A single glutamate, set among lysines and hydrophobic side chains, marked the helical site on the target, a bacterial HEPN domain-containing protein. The binder was an antibody Fv.

Target sequence: MSEELEIAKLWFQKAKNDLLNADNNLNAEKVPYDTVCFHCQQAAEKLLKAYLVGNKKPYPISHDLFLILEKILSLNNTAEKLRDALAILMPYAVEIRYPDDFFTPTEQDAKEARKAVNEILKWLENSMPEIFRAL

Starting Fv: VH: QVQLQESGPGLVKPSQTLSLTCSFSGFSASDIFFGVGWIRQPSGKGLEWLAHIYAGNIEDYNPSLKSRLTISKDTSKNQVSLKITSVTAADTAVYFCAHEDVIFSAFDYWGQGTLVTVSS VL: DIQMTQSTSSLSASVGDRVTITCRASQSISNYLNWYQQKPGKAVKLLIYYASRLESGVPSRFSGSGSGTDYTLTISSLQQEDFATYFCQQYYNNPLTFGQGTKLEIK

This is the structural model for those sequences.
């Protein structure tokens, strides 16, 4: 197994931890929907970076999911399918949030964000299935 | 070992609500890759996907049933339930629950199915 | 909705034959396609996922191929236990949709 694939699998594991945090919070009696959405965005970022690392490509130093997507599109145009999912997640990036753009996500917003991550996972398995295998 | 079993009423009258339960073992409703779907098959016809439920209670429904469907899970009982409101004869079918590989939307383990007949 | 068409509803063959079952999608589905086997009195069985990947425990005489809109399931040397109904299923978009099935019968 290549060094790049090993590093990609570490990114993938960190993305899974973000999803575990999101899912545990969604099952709580009182749900912090903003925290759920944040972890969903973080998972997506890490999944996309895992793809780039696994293909021996640098990733942008950015939390802007569309910049990362454009890099992936140069390698694999099927990633265009992800654009809508990433648009759902973009508002929850810490560095994109402006002081006067404050909003509180709803339950529906959090479920939509979690669903968006599943679309990225589906694409990633079809495009780089080896990342899902245990080390 | 993954196992699923459907249970349902067998016979339901038109306009009533059909309630189905899927009891499963060999996987956890708390897994981040949890997925269970419901599929039906009218006699002599093909398979129709109805709904699935994933981790985080993410639910998707076949729009052809016009919001008559509700899917839910009970993590403590390892059960998934499906309700279909306002049933008609067109809802007569064998109903399957299946474990869904969320990544491939592949139903890799199926129950044996339960027949539901909608008749006066 | 993406419609899946299996143009042949029934197919007759003999043990030892090579059999090909086809499935066409109403739009390109990028290999997001699974194949299933159904026998009376038995649980439905996943055979192939992602167009060409063999599910664990499925005999190697089964294979899947295709791309875009056109996909095939091939049984290289038909066995007695292979007489069943075969379905394709796409997962490119919701709703998940199945082909209407191809019944493989003894000639």
């Amino acid at each position: 197994m290549s060094e790049e694939l090993e590093i990609a699998k570490l990114w993938f594991q960190k993305a899974k931890n973000d999803l575990l945090n999101a899912d545990n919070n969604l099952n709580a009696e009182k749900v912090p929907y903003d925290t759920v959405c944040f972890h969903c965005q973080q998972a997506a970022e890490k999944l996309l970076k895992a793809y780039l690392v696994g293909n021996k490509k640098p990733y942008p130093i950015s939390h802007d999911l569309f910049l990362i997507l454009e890099k992936i599109l140069s390698l694999n145009n099927t990633a265009e399918k992800l654009r809508d999912a990433l648009a759902i997640l973009m508002p929850y990036a810490v560095e994109i949030r402006y002081p006067d753009d404050f909003f509180t996500p709803t339950e529906q917003d959090a479920k939509e964000a979690r669903k968006a991550v599943n679309e990225i996972l589906k694409w990633l398995e079809n495009s780089m299935p080896e990342i899902f295998r245990a080390l | 070992q993954v196992q699923l079993q459907e249970s349902g009423p067998g016979l339901v009258k038109p306009s009533q609500t059909l309630s189905l339960t899927c009891s499963f073992s060999g996987f956890s409703a708390s897994d981040i890759f949890f997925g269970v779907g419901w599929i039906r098959q009218p006699s002599g016809k093909g398979l129709e996907w109805l709904a699935h439920i994933y981790a985080g209670n993410i639910e998707d429904y076949n729009p052809s049933l016009k919001s008559r469907l509700t899917i839910s899970k009970d993590t403590s009982k390892n059960q998934v339930s499906l309700k279909i409101t306002s049933v008609t004869a067109a809802d007569t079918a064998v109903y399957f629950c299946a474990h869904e590989d969320v990544i491939f939307s592949a139903f890799d383990y199926w129950g044996q199915g339960t027949l539901v007949t909608v008749s006066s | 909705d993406i419609q899946m068409t299996q143009s042949t509803s029934s197919l007759s063959a003999s043990v030892g034959d090579r059999v090909t079952i086809t499935c066409r999608a109403s739009q390109s589905i990028s290999n997001y396609l699974n194949w299933y086997q159904q026998k009376p009195g038995k649980a439905v069985k996943l055979l192939i996922y992602y167009a060409s990947r063999l599910e664990s425990g499925v005999p190697s005489r089964f294979s899947g191929s295709g791309s875009g809109t056109d996909y095939t399931l091939t049984i290289s040397s038909l066995q007695q236990e292979d007489f069943a109904t075969y379905f394709c299923q796409q997962y490119y978009n919701n709703p998940l949709t199945f082909g209407q099935g191809t019944k493989l019968e003894i000639k």

Every structure and outcome here was computed by a model, and none was measured at the bench. Residues are numbered sequentially along each chain, not by an antibody convention.

At the start, heavy-chain Ile32 and Phe33 together covered target Lys16, Leu19, Leu20 and Leu121. Heavy-chain Ile58 and Asp60 met a basic patch around target Lys115, and CDR-H3 lay against the glutamate, Glu125. The light chain reached target Lys81, Asn126 and Pro129.

## Candidate 1

Heavy-chain G56M and D60L with light-chain R53Q and Y91P were computed to be unfavorable. No reliable pose emerged. Heavy-chain Asp60 had formed a salt bridge with target Lys115, and light-chain Tyr91 a hydrogen bond with target Asn126. Nonpolar replacements plausibly forfeited both, although no edit was tested alone.

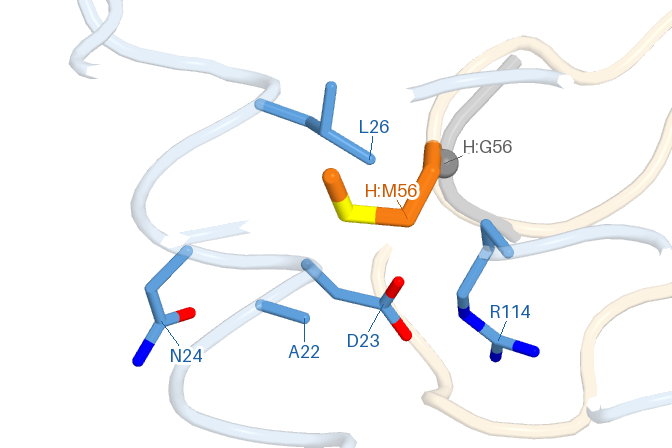
Heavy-chain G56M overlaid on the earlier pose, with the old residue gray, the new one orange, and target residues including Asp23, Leu26 and Arg114 blue. In every panel, a dashed line is a polar contact in that particular model; the discussion ignores those that don't recur across predictions.

## Candidate 2

With heavy-chain Y54L, G56R, I58Q and I103L, predicted affinity decreased. The complex could not be modelled with confidence. Heavy-chain Ile58 had rested against target Lys111, Arg114 and Lys115, and Ile103 against target Leu121, Glu125 and Phe132, so either patch may have been disturbed.

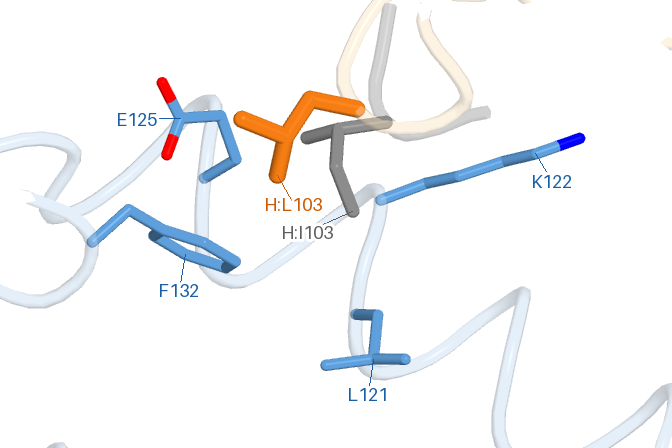
Heavy-chain I103L overlaid on the earlier pose, beside target Leu121, Glu125 and Phe132.

## Candidate 3

Heavy-chain F104T greatly increased predicted affinity and was carried into the working design. In CDR-H3, Phe104 had lain against target Glu125, which threonine only grazed, and heavy-chain Ile103 lost its contact with target Leu121. Reduced contact does not itself explain the gain, but a small polar side chain may suit a neighboring carboxylate better than an aromatic ring does.

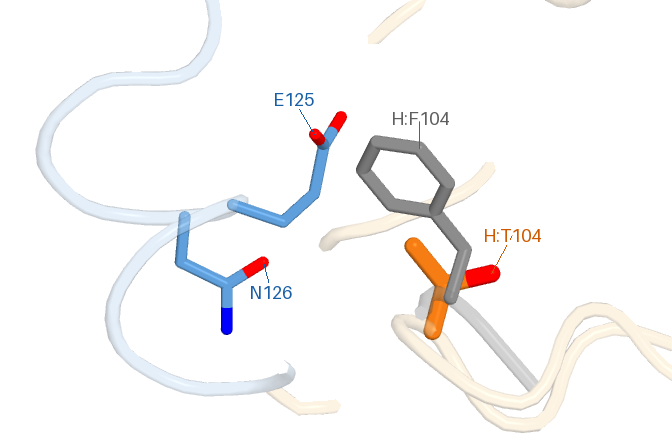
Heavy-chain F104T beside target Glu125 and Asn126.

## Candidate 4

Heavy-chain I58W made the Fv far less likely to bind, by the model. The CDR-H2 isoleucine had fitted against target Lys111, Arg114 and Lys115, whose long side chains offer nonpolar surface below their charged tips. Tryptophan gave no dependable pose and was probably too bulky for that space.

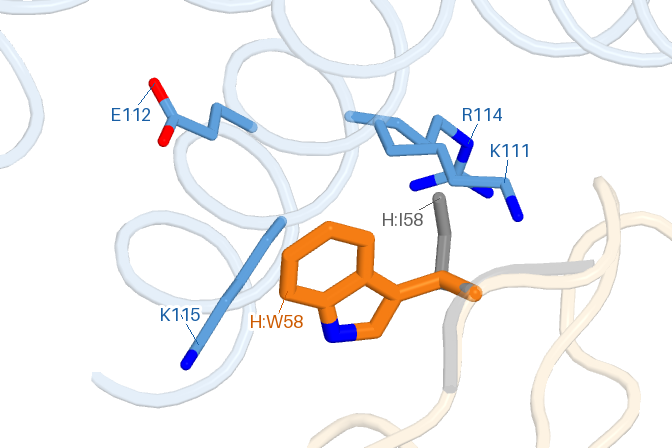
Heavy-chain I58W near target Lys111, Arg114 and Lys115.

## Candidate 5

Heavy-chain I32R, A55H and G56R with light-chain Y91L were computed to be strongly unfavorable. The placement of the Fv became uncertain. Heavy-chain Ile32 had covered target Lys16, Leu19 and Leu20, while Ala55 and Gly56 had lain near target Arg114 and Lys111, respectively. Added positive charge may have suited these hydrophobic and basic surroundings poorly.

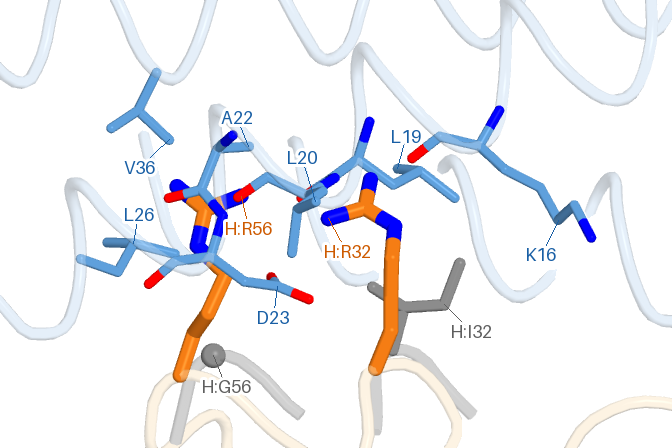
Heavy-chain I32R and G56R overlaid on the earlier pose, near target Lys16, Leu19, Leu20, Asp23 and Leu26.

## Candidate 6

Light-chain Y32R decreased predicted affinity. The CDR-L1 tyrosine had leaned on target Lys81, whereas arginine put a positive charge beside that lysine, making repulsion a likely cause. Light-chain Arg53 also shifted, gaining a salt bridge with target Glu125 but losing hydrogen bonds to the target backbone.

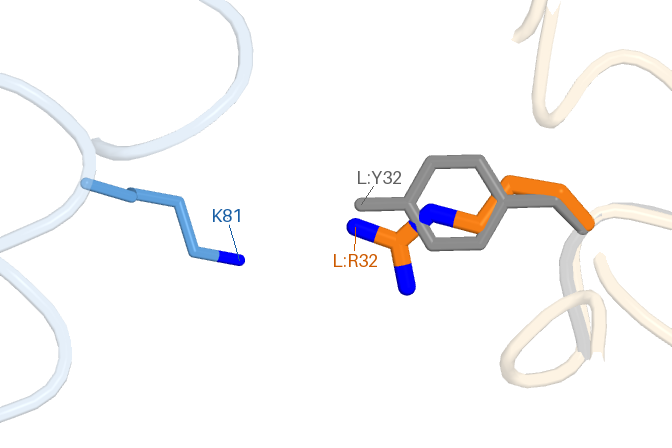
Light-chain Y32R beside target Lys81, with the earlier binder overlaid on the new pose.

## Candidate 7

After heavy-chain Y54L and A55L, predicted affinity decreased sharply. In CDR-H2, Tyr54 had only brushed target Asn118 and Lys122, and Ala55 target Asp23 and Arg114. Such faint contacts explain little, and no trustworthy new pose was available. The leucines may have altered the loop's shape.

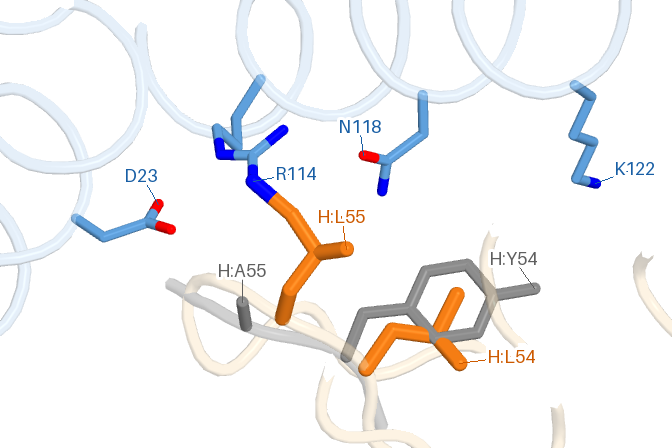
Heavy-chain Y54L and A55L near target Asp23, Arg114, Asn118 and Lys122.

## Candidate 8

Heavy-chain I32W, N57Q and I103N with light-chain Y92W left predicted affinity essentially unchanged. Heavy-chain Trp32 kept only a glancing contact with target Leu20, and Asn103 no longer reached target Phe132. Heavy-chain Gln57, however, retained the hydrogen bond to target Asn27 and added one to the backbone of Leu26, while light-chain Trp92 stayed against target Lys81. Gains and losses may have cancelled, and the edits were not kept.

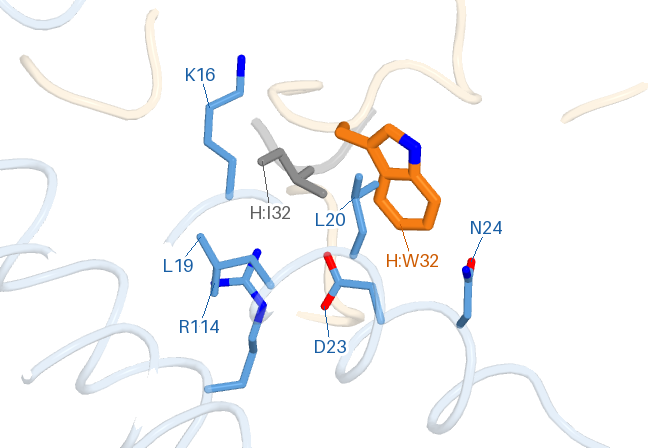
Heavy-chain I32W near target Lys16, Leu19, Leu20 and Arg114.

## Candidate 9

Heavy-chain I58L with light-chain A51T was computed to be neutral and was set aside. Leucine preserved the contacts with target Lys111, Arg114 and Lys115, suggesting that this patch accepted a medium aliphatic side chain more readily than tryptophan. Light-chain position 51 made no consistent target contact before or after.

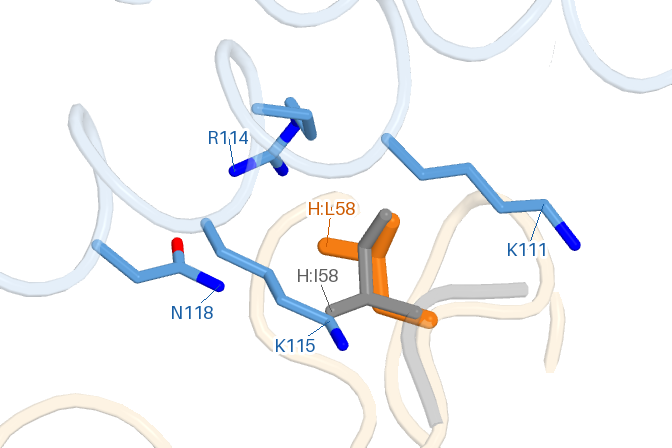
Heavy-chain I58L beside target Lys111, Arg114, Lys115 and Asn118.

## Candidate 10

With heavy-chain N57Y and D60G, the Fv was less likely to bind, by the model. Tyrosine still hydrogen-bonded to target Asn27, but glycine gave up the salt bridge to target Lys115. That loss is a plausible cause, though not an isolated one, and light-chain Tyr92 also parted from target Lys81.

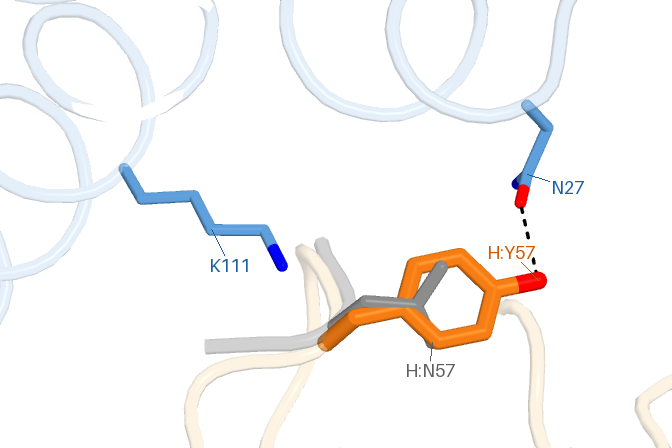
Heavy-chain N57Y near target Asn27 and Lys111.

## Candidate 11

Light-chain Y49N made no appreciable difference to predicted affinity and was not retained. This framework tyrosine had merely skimmed target Glu125, and asparagine made no lasting contact, consistent with a peripheral position.

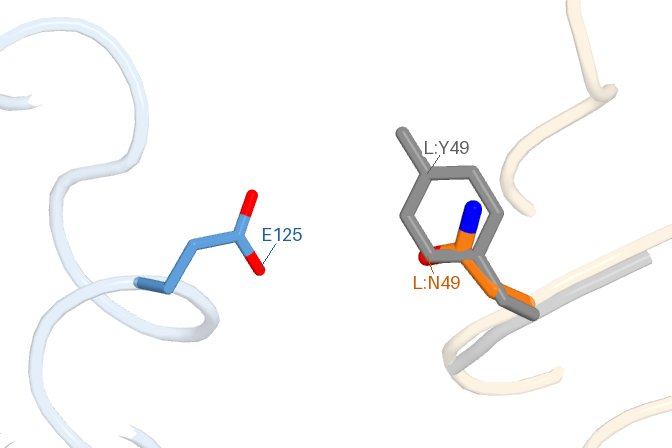
Light-chain Y49N near target Glu125.

## Candidate 12

Heavy-chain F33M with light-chain Y92Q was computed to be highly unfavorable. No convincing pose remained. The phenylalanine had rested on target Lys16 and Leu121, and the tyrosine on target Lys81, so replacing both rings may have loosened two parts of the interface at once.

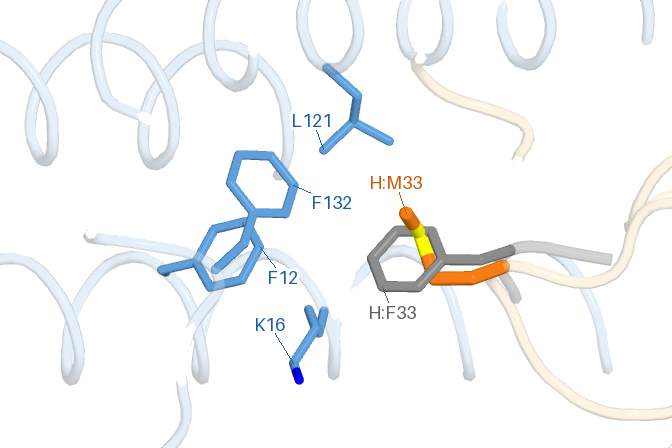
Heavy-chain F33M near target Phe12, Lys16, Leu121 and Phe132.

## Candidate 13

Heavy-chain G56Y and light-chain R53N brought a large decrease in predicted affinity. The new tyrosine settled against target Asp23, Leu26, Val36 and Arg114, but neighboring heavy-chain Asn57 lost its hydrogen bond to target Asn27. Light-chain Arg53 had bonded to the backbone of target Glu125 and Asn126 and lain against Pro129, whereas asparagine held none of these contacts. The added packing apparently could not offset the losses.

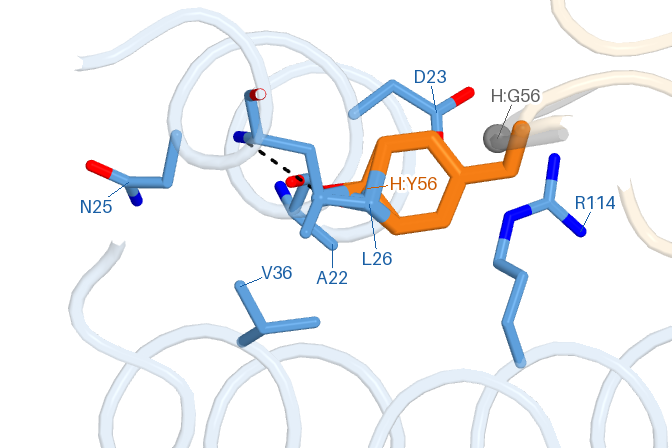
Heavy-chain G56Y beside target Asp23, Leu26, Val36 and Arg114.

## Candidate 14

Heavy-chain D101G with light-chain Y92D made the Fv far more likely to bind, by the model, and both edits entered the working design. In CDR-L3, Asp92 replaced tyrosine's packing and backbone hydrogen bond at target Lys81 with a salt bridge. Heavy-chain position 101 made no stable target contact either way, but glycine may have let CDR-H3 rearrange. Elsewhere, heavy-chain Phe33 reached target Phe132 and light-chain Tyr91 engaged target Lys122, while heavy-chain Ile32 lost contacts with target Leu19 and Arg114. Neither edit can be credited alone.

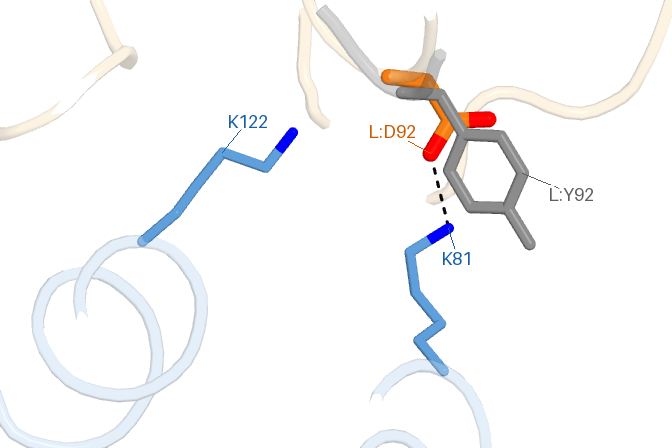
Light-chain Y92D near target Lys81 and Lys122.

## Candidate 15

Heavy-chain G101L and I103T with light-chain Y50S and D92Y were computed to be favorable, and all were kept. Heavy-chain Ile103 had by now only grazed target Leu121 and Lys122, whereas threonine sat against target Glu125 and Phe132. Heavy-chain Ile32 recovered its lost contacts, and Ser105 hydrogen-bonded to target Lys122.

Light-chain Tyr92 resumed its earlier hold on target Lys81 in place of the salt bridge, and Ser50 gave up the contact with target Asn126. Heavy-chain Leu101 made no persistent target contact. A better-seated CDR-H3 may explain the net gain.

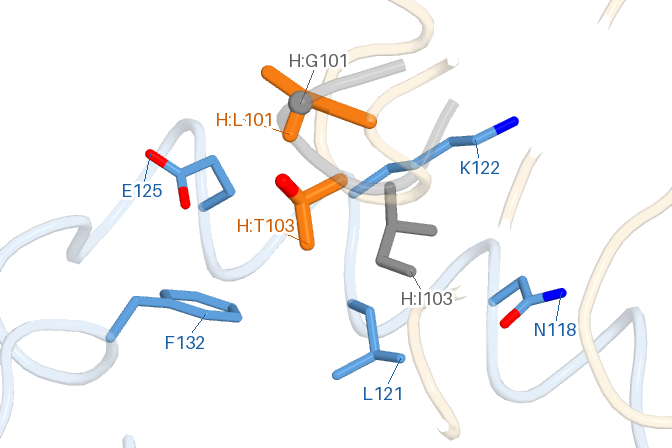
Heavy-chain I103T and G101L near target Asn118, Leu121, Lys122, Glu125 and Phe132.

## The final design

Candidate 15 was the best overall, with predicted affinity far above that of the start and a confidently modelled interface. Its net edits were heavy-chain D101L, I103T and F104T and light-chain Y50S.

Final Fv: VH: QVQLQESGPGLVKPSQTLSLTCSFSGFSASDIFFGVGWIRQPSGKGLEWLAHIYAGNIEDYNPSLKSRLTISKDTSKNQVSLKITSVTAADTAVYFCAHELVTTSAFDYWGQGTLVTVSS VL: DIQMTQSTSSLSASVGDRVTITCRASQSISNYLNWYQQKPGKAVKLLIYSASRLESGVPSRFSGSGSGTDYTLTISSLQQEDFATYFCQQYYNNPLTFGQGTKLEIK

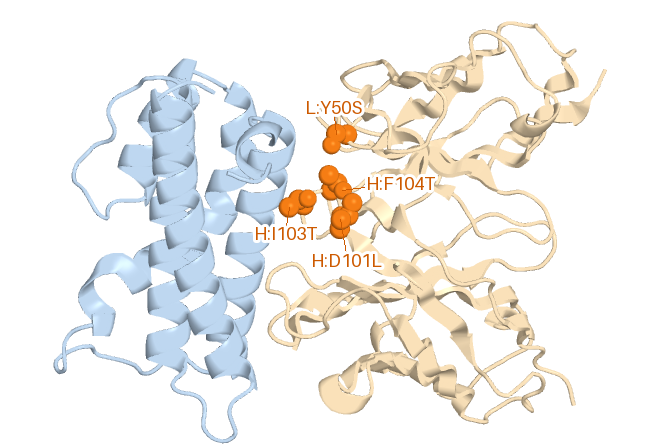
The final complex, with the target pale blue, the binder pale orange and side chains that differ from the start as orange spheres.

The predictions favored hydrophobic heavy-chain Ile32 and Phe33 over target Lys16 and the nearby leucines. In CDR-H2, they favored a hydrogen-bonding residue at 57 for target Asn27, isoleucine or leucine at 58 for the basic patch, and aspartate at 60 for target Lys115. Beside target Glu125, the clearest preference was for small, polar threonine at heavy-chain 104. Threonine at 103 and the removal of Asp101 were supported only in combination with other edits.

On the light chain, the preferred designs kept Tyr32 against target Lys81 and Arg53 against target Pro129, with tyrosine or aspartate at 92. The predictions disfavored positive charge beside target Lys81 and a bulky ring at heavy-chain 58, as well as combinations that enlarged heavy-chain Ala55 or Gly56 or removed heavy-chain Phe33, heavy-chain Asp60 or light-chain Arg53.